Side-chain replacements in a minibinder against a bacterial response regulator

The target, a DNA-binding response regulator from the bacterial candidate phyla: MDLQTRSPLDCHLPEHGRGKACVLVAGSDAALRRRLLRGLGREPSVTPIHEARDRGEVERALDQLNPAILLLDFPMPGFHRPGSLRSIHALSPSTRTVLLVRSPDDSAAVGALKEGAKGYCSRTTDPRLLLKAIHLVEKGEFWVRRRVINRLVEELTALERKRGGKGRELYRKLTLRERQISGLVARGSTNREVAESLSIVEKTVKAHMTSIFRKLNLASRLQLAIYTLQVAPVPDSD

The starting binder, of 81 residues: MSKKKKKLIKKLKEFLKKYKFLKPGSEGYVLLIALAIKVLSNSKNFDKNESFIKDYLSKFDLSPEEQKEFIENLKEIAKKA

Folding the sequences together gives this model.
């Protein structure tokens, strides 16, 4: 299967909204889900929109649909701690998660981004603005306030300094393939680009990424890239 | 130590605002800042660390001259820090 180039016959172009951007709206609050579905459901670029009412439904939908975007009402039962997002990345590494919260807080936003979220905003965000957020997040941008990005950089680089020696020990325990993947991720490669560079399928890259996250106790691709940059093999001195 | 790093991050943010190929707030922006911090904080091995930046820059439509200019400007930031 060659997915590098899309043709007019690819399923992503069918009418009725099927095969376009796949959005999953998750939360225990039915009124919120209904409002989001109403506000976003008329936009062909994000249809079909799926729902999940609890953790089991979220996990099933992630596994079965691999949605491009997850809009997660946070917190909710099963997703209420900073580490809760790791299960999302394990089930669907390509899914980009935007957290919808009652009272946005910059410190919580930084924590969420460190755990792999790609966006963080109010539950009451206007649907037109949320549509913009969905599209920007799909393109690889974070949807947060600029202060959050600045603070994220500071915290990620400070954290890695504290783990210097231990971090290098853990990195040496990765397999050769895992180190190759970590190095490519640190250089900004996508999973597809990693797969091409190593002549393996993208599903295999995803499996390796999950193992790497577990072995290094990292929550996200961004954390892995930063970690690898800090602990990559030094030529001679250290 | 921590104070030097905070100054460097501030200067890098100002520097990167000049370049249109990096959108502030993107994953690539965050990654490039972290990469630049690694390179600039270890001046003893700048030439070896410089290759990480060159590899990353190769993902953008930059000429070899533009890449060299970018890296030389990074070195100037390190000297002033």
């Amino acid at each position: 299967m060659d997915l590098q180039t899309r043709s007019p016959l690819d399923c992503h172009l069918p009418e009725h909204g099927r095969g376009k951007a796949c959005v999953l709206v998750a939360g225990s609050d039915a009124a919120l889900r209904r409002r989001l579905l109403r506000g976003l459901g008329r936009e062909p670029s994000v249809t079909p929109i799926h729902e999940a009412r609890d953790r089991g439904e979220v996990e099933r939908a992630l596994d079965q649909l691999n949605p491009a975007i997850l809009l997660l009402d946070f917190p909710m039962p099963g997703f209420h701690r900073p580490g809760s997002l790791r299960s999302i990345h394990a089930l669907s590494p390509s899914t980009r998660t935007v957290l919808l919260v009652r009272s946005p807080d910059d410190s919580a936003a930084v924590g969420a981004l460190k755990e792999g979220a790609k966006g963080y905003c109010s539950r009451t965000t206007d649907p037109r603005l949320l549509l913009k957020a969905i599209h920007l997040v799909e393109k690889g941008e974070f949807w947060v306030r600029r202060r959050v990005i600045n603070r994220l950089v500071e915290e990620l680089t400070a954290l890695e300094r504290k783990r210097g020696g231990k971090g290098r020990e853990l990195y040496r325990k990765l397999t050769l393939r895992e180190r190759q993947i970590s190095g490519l991720v640190a250089r900004g490669s996508t999973n597809r680009e990693v797969a091409e560079s190593l002549s393996i399928v993208e599903k295999t890259v995803k499996a390796h990424m999950t193992s790497i996250f577990r072995k290094l106790n990292l929550a996200s691709r961004l954390q892995l890239a930063i970690y690898t940059l800090q602990v990559a093999p030094v030529p001679d001195s250290d | 130590m921590s104070k030097k790093k905070k100054k460097l991050i501030k200067k890098l943010k100002e520097f990167l605002k000049k370049y249109k190929f990096l959108k502030p707030g993107s994953e690539g922006y965050v990654l490039l800042i972290a990469l630049a911090i690694k390179v600039l904080s270890n001046s003893k091995n700048f030439d070896k660390n410089e290759s990480f930046i060159k590899d990353y820059l190769s993902k953008f439509d930059l000429s070899p001259e533009e890449q060299k200019e970018f890296i030389e400007n990074l070195k100037e930031i390190a000297k002033k820090a």

The site on the target includes the helical stretches Arg146 to Arg161, Val185 to Arg187 and Leu222 to Val231, together with loops around Phe142, Gly188 and Pro235. It mixes nonpolar side chains with several arginines. All structures and changes in binding described here are computed, and none has been checked by experiment.

Each mutant is made from the template, the best design so far, and compared with it. Replacements are always in the binder, and residues numbered above 81 belong to the target. The first template is the starting binder, which has no reliably predicted position on the target.

1. Ser41Arg/Asn49Met scores above the starting binder and becomes the template. The binder now settles into a defined position. Arg41, in its second helix, hydrogen-bonds to target Gln230 despite lying near the like-charged Arg161, while Met49, in the third helix, grazes Val234. Arginine's greater reach may help, but the two contributions cannot be separated.

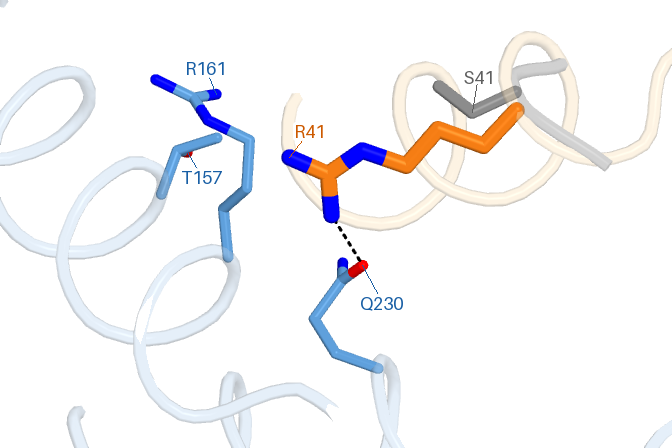
Ser41Arg beside Thr157, Arg161 and Gln230, with the old side chain gray, the new one orange and the target's residues blue. These views use one predicted model apiece and draw its polar contacts as dashes; the description keeps to bonds found in a majority of the models.

2. Lys5Tyr/Leu35Pro underperforms in silico and is set aside. In the template, binder Lys5 lies near the like-charged target Arg161 and Leu35 rests against Leu229; the mutant cannot be placed with confidence. Proline lacks a backbone NH and probably disrupts the second helix, outweighing any relief of repulsion.

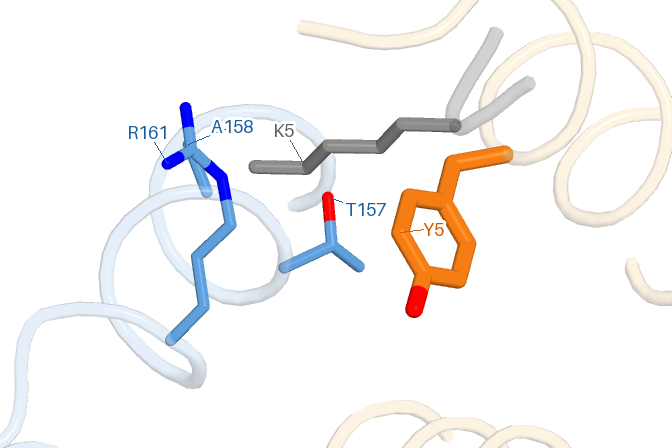
Lys5Tyr with target Thr157, Ala158 and Arg161.

3. For Glu27Ser/Ala34Leu/Lys48Glu, the predicted effect is strongly negative. No dependable binding mode remains. Binder Glu27 had formed salt bridges with target Arg96 and Lys118, Ala34 had sat against Ile226, and Lys48 had no lasting partner. Leucine may be too bulky for the space at 34, though it is not tested alone.

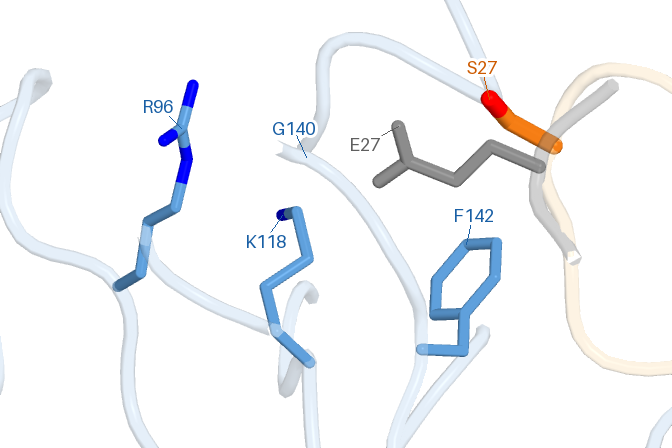
Glu27Ser with target Arg96, Lys118, Gly140 and Phe142.

4. Lys13Tyr/Pro24Phe scores level with the template, which is retained. Binder Tyr13 leans on target Asn150 where lysine made a hydrogen bond, and Phe24 gives up proline's contact with Arg146. The binder loop loses its Lys23 salt bridge and Gly25 backbone bond, but Ser26 gains hydrogen bonds to target Glu141 and Phe142, perhaps in compensation.

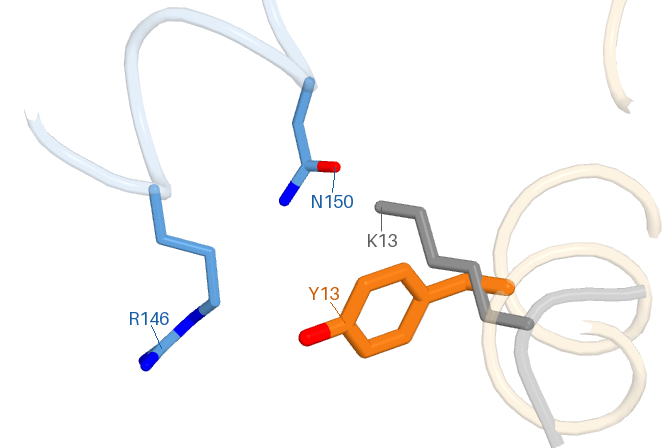
Lys13Tyr with target Arg146 and Asn150.

5. Lys5Pro/Glu27His/Phe52Ile scores below the template. The binder's placement again becomes uncertain. Histidine cannot reproduce the salt bridges of Glu27, isoleucine removes the ring that lay against target Leu229 and Pro235, and proline may disturb the first helix. Any of these could be responsible.

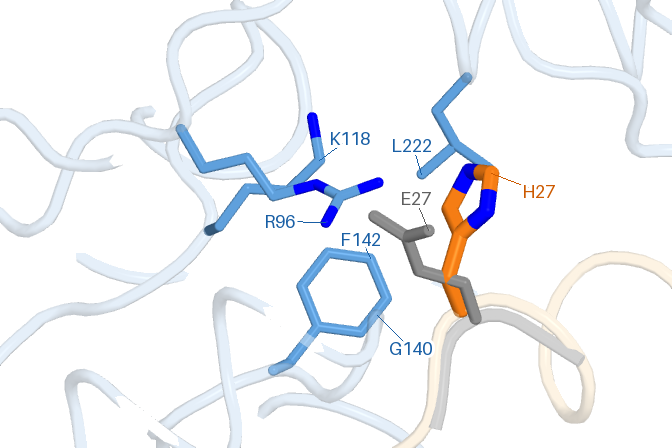
Glu27His with target Arg96, Lys118, Gly140, Phe142 and Leu222.

6. Leu22Tyr/Phe52Trp/Phe60Trp outperforms the template in silico, and all three replacements are carried forward. The binder shifts on the target. Trp52 keeps the contact with target Leu229 but leaves Pro235, Trp60 brushes Arg187 where phenylalanine had no steady partner, and position 22 remains unengaged. Larger rings may suit the new orientation, although the contacts do little to explain the gain.

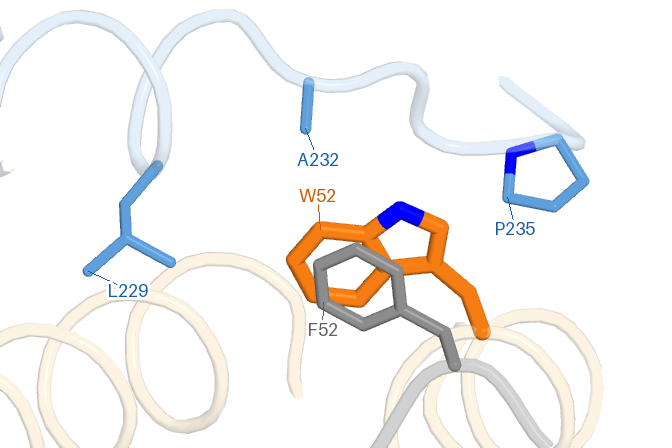
Phe52Trp with target Leu229, Ala232 and Pro235.

7. The predicted effect of Ile33Leu/Lys38Arg/Asn45Lys is positive, making this the new template. Binder Leu33 meets target Val153 as isoleucine did, and position 45 stays clear of the target. Arg38 preserves lysine's hydrogen bonds to the backbone of Leu229 and Ala232 but now lies along Gln230, and binder Trp52 picks up Val234. Arginine's multiple donors plausibly suit this cluster of carbonyls, and leucine favors a helix more than isoleucine does.

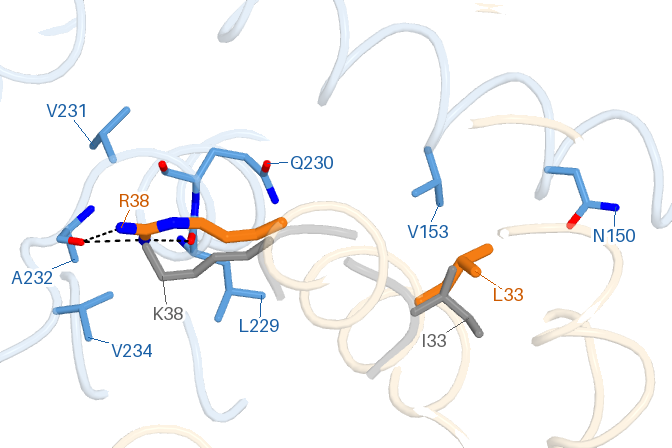
Lys38Arg and Ile33Leu with target Val153, Leu229, Gln230 and Ala232.

8. Pro24Glu/Trp52Val underperforms in silico. Binder Glu24 adds a salt bridge to target Arg146, but Val52 reaches only Pro235, whereas tryptophan also covered Val234. Binder Tyr56 loses its hydrogen bond to the Ala186 backbone as well. The new ion pair apparently cannot offset the smaller nonpolar surface or a looser loop.

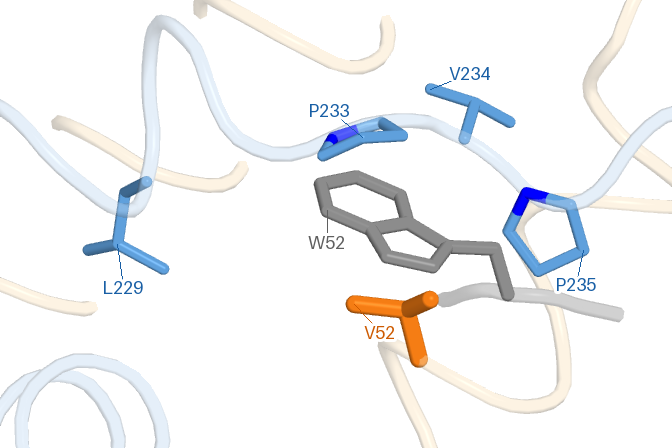
Trp52Val with target Leu229, Pro233, Val234 and Pro235.

9. Leu33Ile/Arg38Lys/Lys59Leu, which reverses two earlier replacements, scores below the template. The new side chains keep much the same target partners: Val153 for Ile33, the backbone around Leu229 for Lys38, and Arg187 for Leu59. Binder Trp52, however, loses Val234 and Pro235, and Pro24 leaves Arg146. These indirect losses may outweigh the contacts gained by binder Leu35, Asn42 and Lys48.

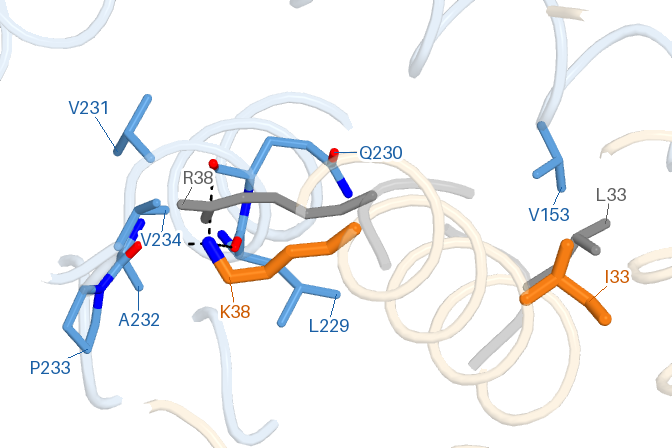
Arg38Lys and Leu33Ile with target Val153, Leu229, Gln230 and Ala232.

10. Glu27Leu/Lys59Ala scores above the template and takes its place. Binder Leu27 gives up glutamate's salt bridge to target Lys118 and backbone bond to Gly140, and nestles against Phe142 and Gly188. Nearby, binder Leu31 gains Ala225. Ala59 still touches target Arg187 but brings no positive charge to it. Better nonpolar packing and reduced repulsion are both reasonable explanations.

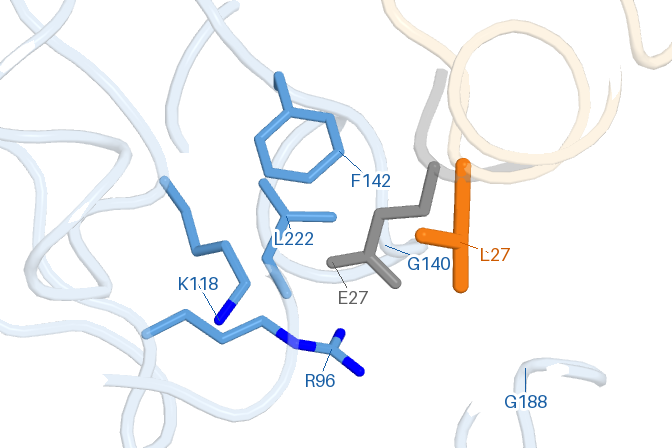
Glu27Leu with target Arg96, Lys118, Gly140, Phe142 and Gly188.

11. Leu27Val/Leu31Phe scores far below the template. The shorter Val27 keeps target Phe142 but no longer reaches Gly188, and the salt bridge from binder Lys23 to Glu141 disappears. Phe31 meets the same Ala225 and Leu229 as leucine did. Its ring may crowd the interface, but these modest contact changes do not account for so large a drop.

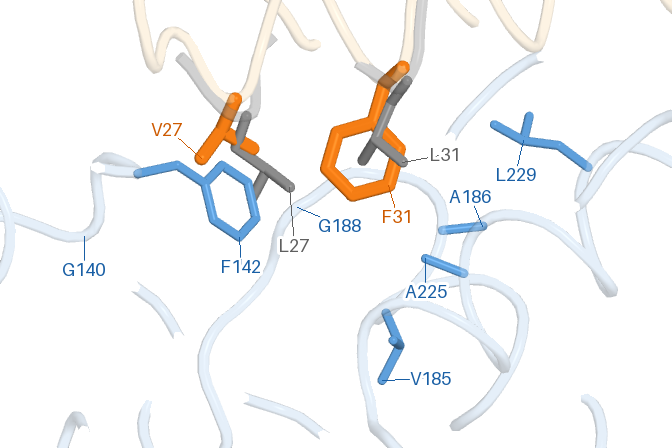
Leu31Phe and Leu27Val with target Phe142, Gly188, Ala225 and Leu229.

12. For Lys23Pro/Tyr29Gln, the predicted effect is negative. Proline forfeits the salt bridge to target Glu141 and only skims Leu136. Binder Tyr29 had both packed against Ile149 and hydrogen-bonded to Asn150, whereas glutamine makes only glancing contacts, and neighboring Val30 loses target Phe142. Tyrosine's combination of ring and hydroxyl seems well matched to this partly polar surface.

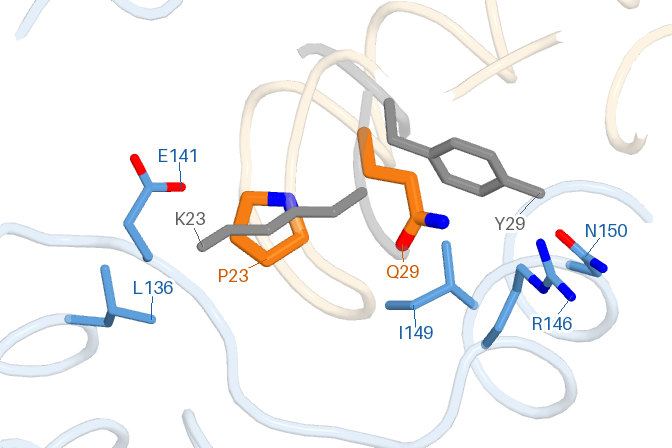
Tyr29Gln and Lys23Pro with target Leu136, Glu141, Arg146, Ile149 and Asn150.

13. Leu27Ala/Trp52Phe/Ala59Pro underperforms by a wide margin in silico. Ala27 scarcely reaches target Phe142, and Phe52 holds Val234 but not Pro235. Pro59 stays against Arg187, yet may distort the third helix. The binder shifts, parting its Trp60 from Arg187 and its Lys23 from Glu141, so the damage is probably shared.

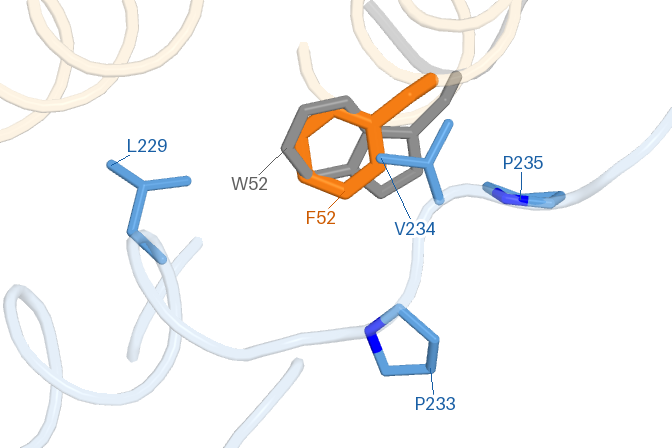
Trp52Phe with target Leu229, Pro233, Val234 and Pro235.

14. Leu27Asn/Arg41Phe has a neutral predicted effect and is not adopted. Asn27 touches target Gly140, Phe142 and Gly188 only lightly, and binder Lys23 and Leu31 lose Glu141 and Ala225, respectively. Phe41 gives up the hydrogen bond to Gln230 but lies against Arg161 without repelling it. A gain at 41 may balance a loss at 27, or both positions may tolerate these changes.

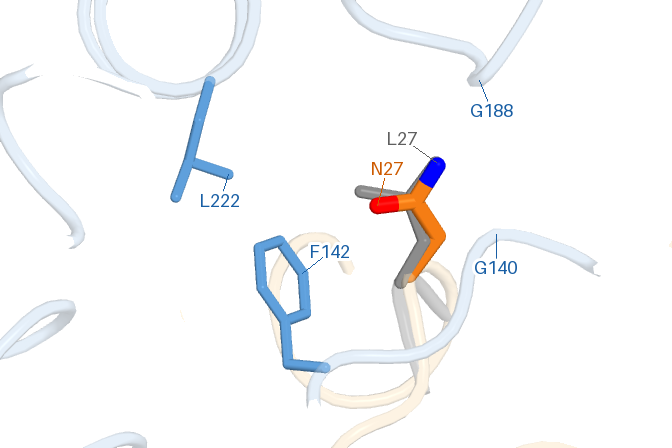
Leu27Asn with target Gly140, Phe142, Gly188 and Leu222.

15. The predicted effect of Lys23Ser/Arg38Lys/Ala59Arg is sharply negative. Ser23 cannot form the salt bridge to target Glu141, and Lys38 keeps the backbone hydrogen bonds but no longer packs along Gln230. Arg59 sets a positive charge beside target Arg187, which loses its salt bridge with binder Asp55. Repulsion is a likely contributor, though binder Leu27 and Leu31 also lose nonpolar contacts.

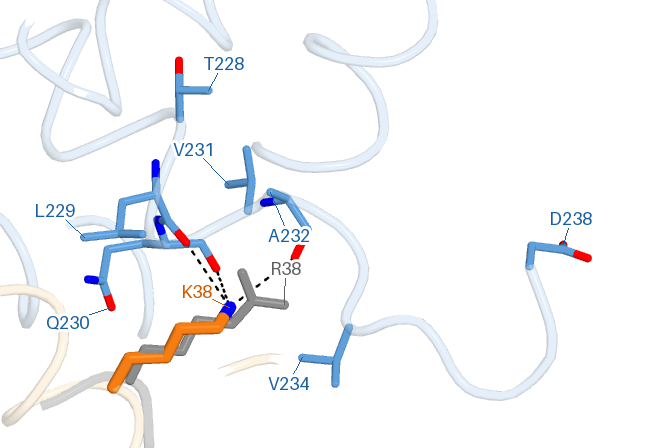
Arg38Lys with target Leu229, Gln230, Val231 and Ala232.

16. Gly25Arg/Leu33Gln/Tyr56Asp scores far below the template. Arg25 keeps the backbone bond to target Phe142 and adds a hydrogen bond to the Val144 backbone, while Gln33 puts a polar group against Val153. Asp56 forms a salt bridge with Arg187 but abandons tyrosine's hydrogen bond to Ala186 and its packing on Ala186 and Leu229. The binder shifts, and its Tyr29 loses Ile149 and Asn150. The new polar contacts appear to be poor substitutes for the lost packing.

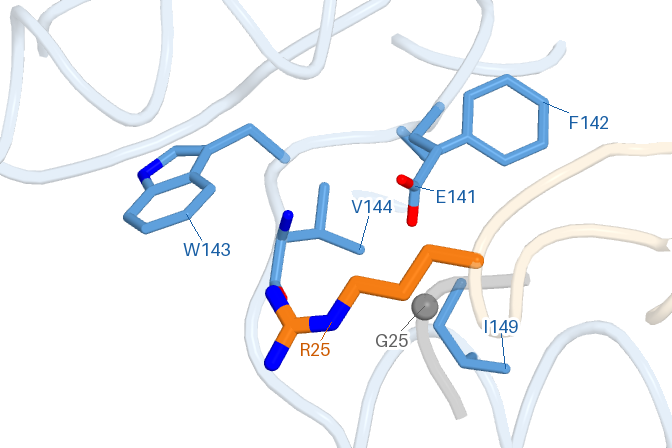
Gly25Arg with target Glu141, Phe142, Trp143, Val144 and Ile149.

The best design is mutant 10, which accumulates the replacements of mutants 1, 6, 7 and 10. It scores far above the starting binder and has a confidently predicted interface.

Its sequence: MSKKKKKLIKKLKEFLKKYKFYKPGSLGYVLLLALAIRVLRNSKKFDKMESWIKDYLSAWDLSPEEQKEFIENLKEIAKKA

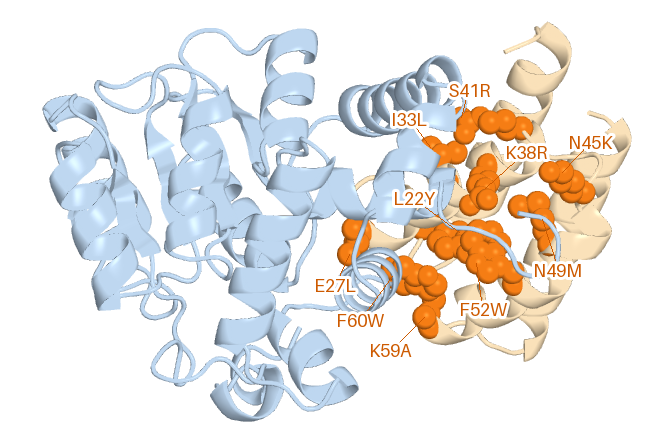
The whole final complex, with the target pale blue, the binder pale orange and the side chains that differ from the start as orange spheres.

Because every mutant combines replacements, preferences at single positions remain inferences. The predictions favor a largely nonpolar face on the binder's second helix: Leu27 against target Phe142 and Gly188, Val30 and Leu33 against Val153, Leu31 against Ala225 and Leu229, and a small Ala34 against Ile226. Binder Tyr29 pairs packing on Ile149 with a hydrogen bond to Asn150, and Arg38 supplies donors to the target backbone at Leu229, Gln230 and Ala232. Asparagine at 27 and phenylalanine at 41 are tolerated together.

On the binder's third helix, the predictions favor large aromatics, with Trp52 over target Val234 and Pro235 and Tyr56 spanning Ala186, Arg187 and Leu229. Target Arg187 is best flanked by the acidic Asp55, a small neutral residue at 59 and Trp60. The salt bridge from binder Lys23 to Glu141 is present in the best design, but can be lost without a net predicted cost. The predictions disfavor proline within the helices, smaller side chains at 29, 52 and 56, added positive charge beside Arg187, and ion pairs gained at the expense of packing.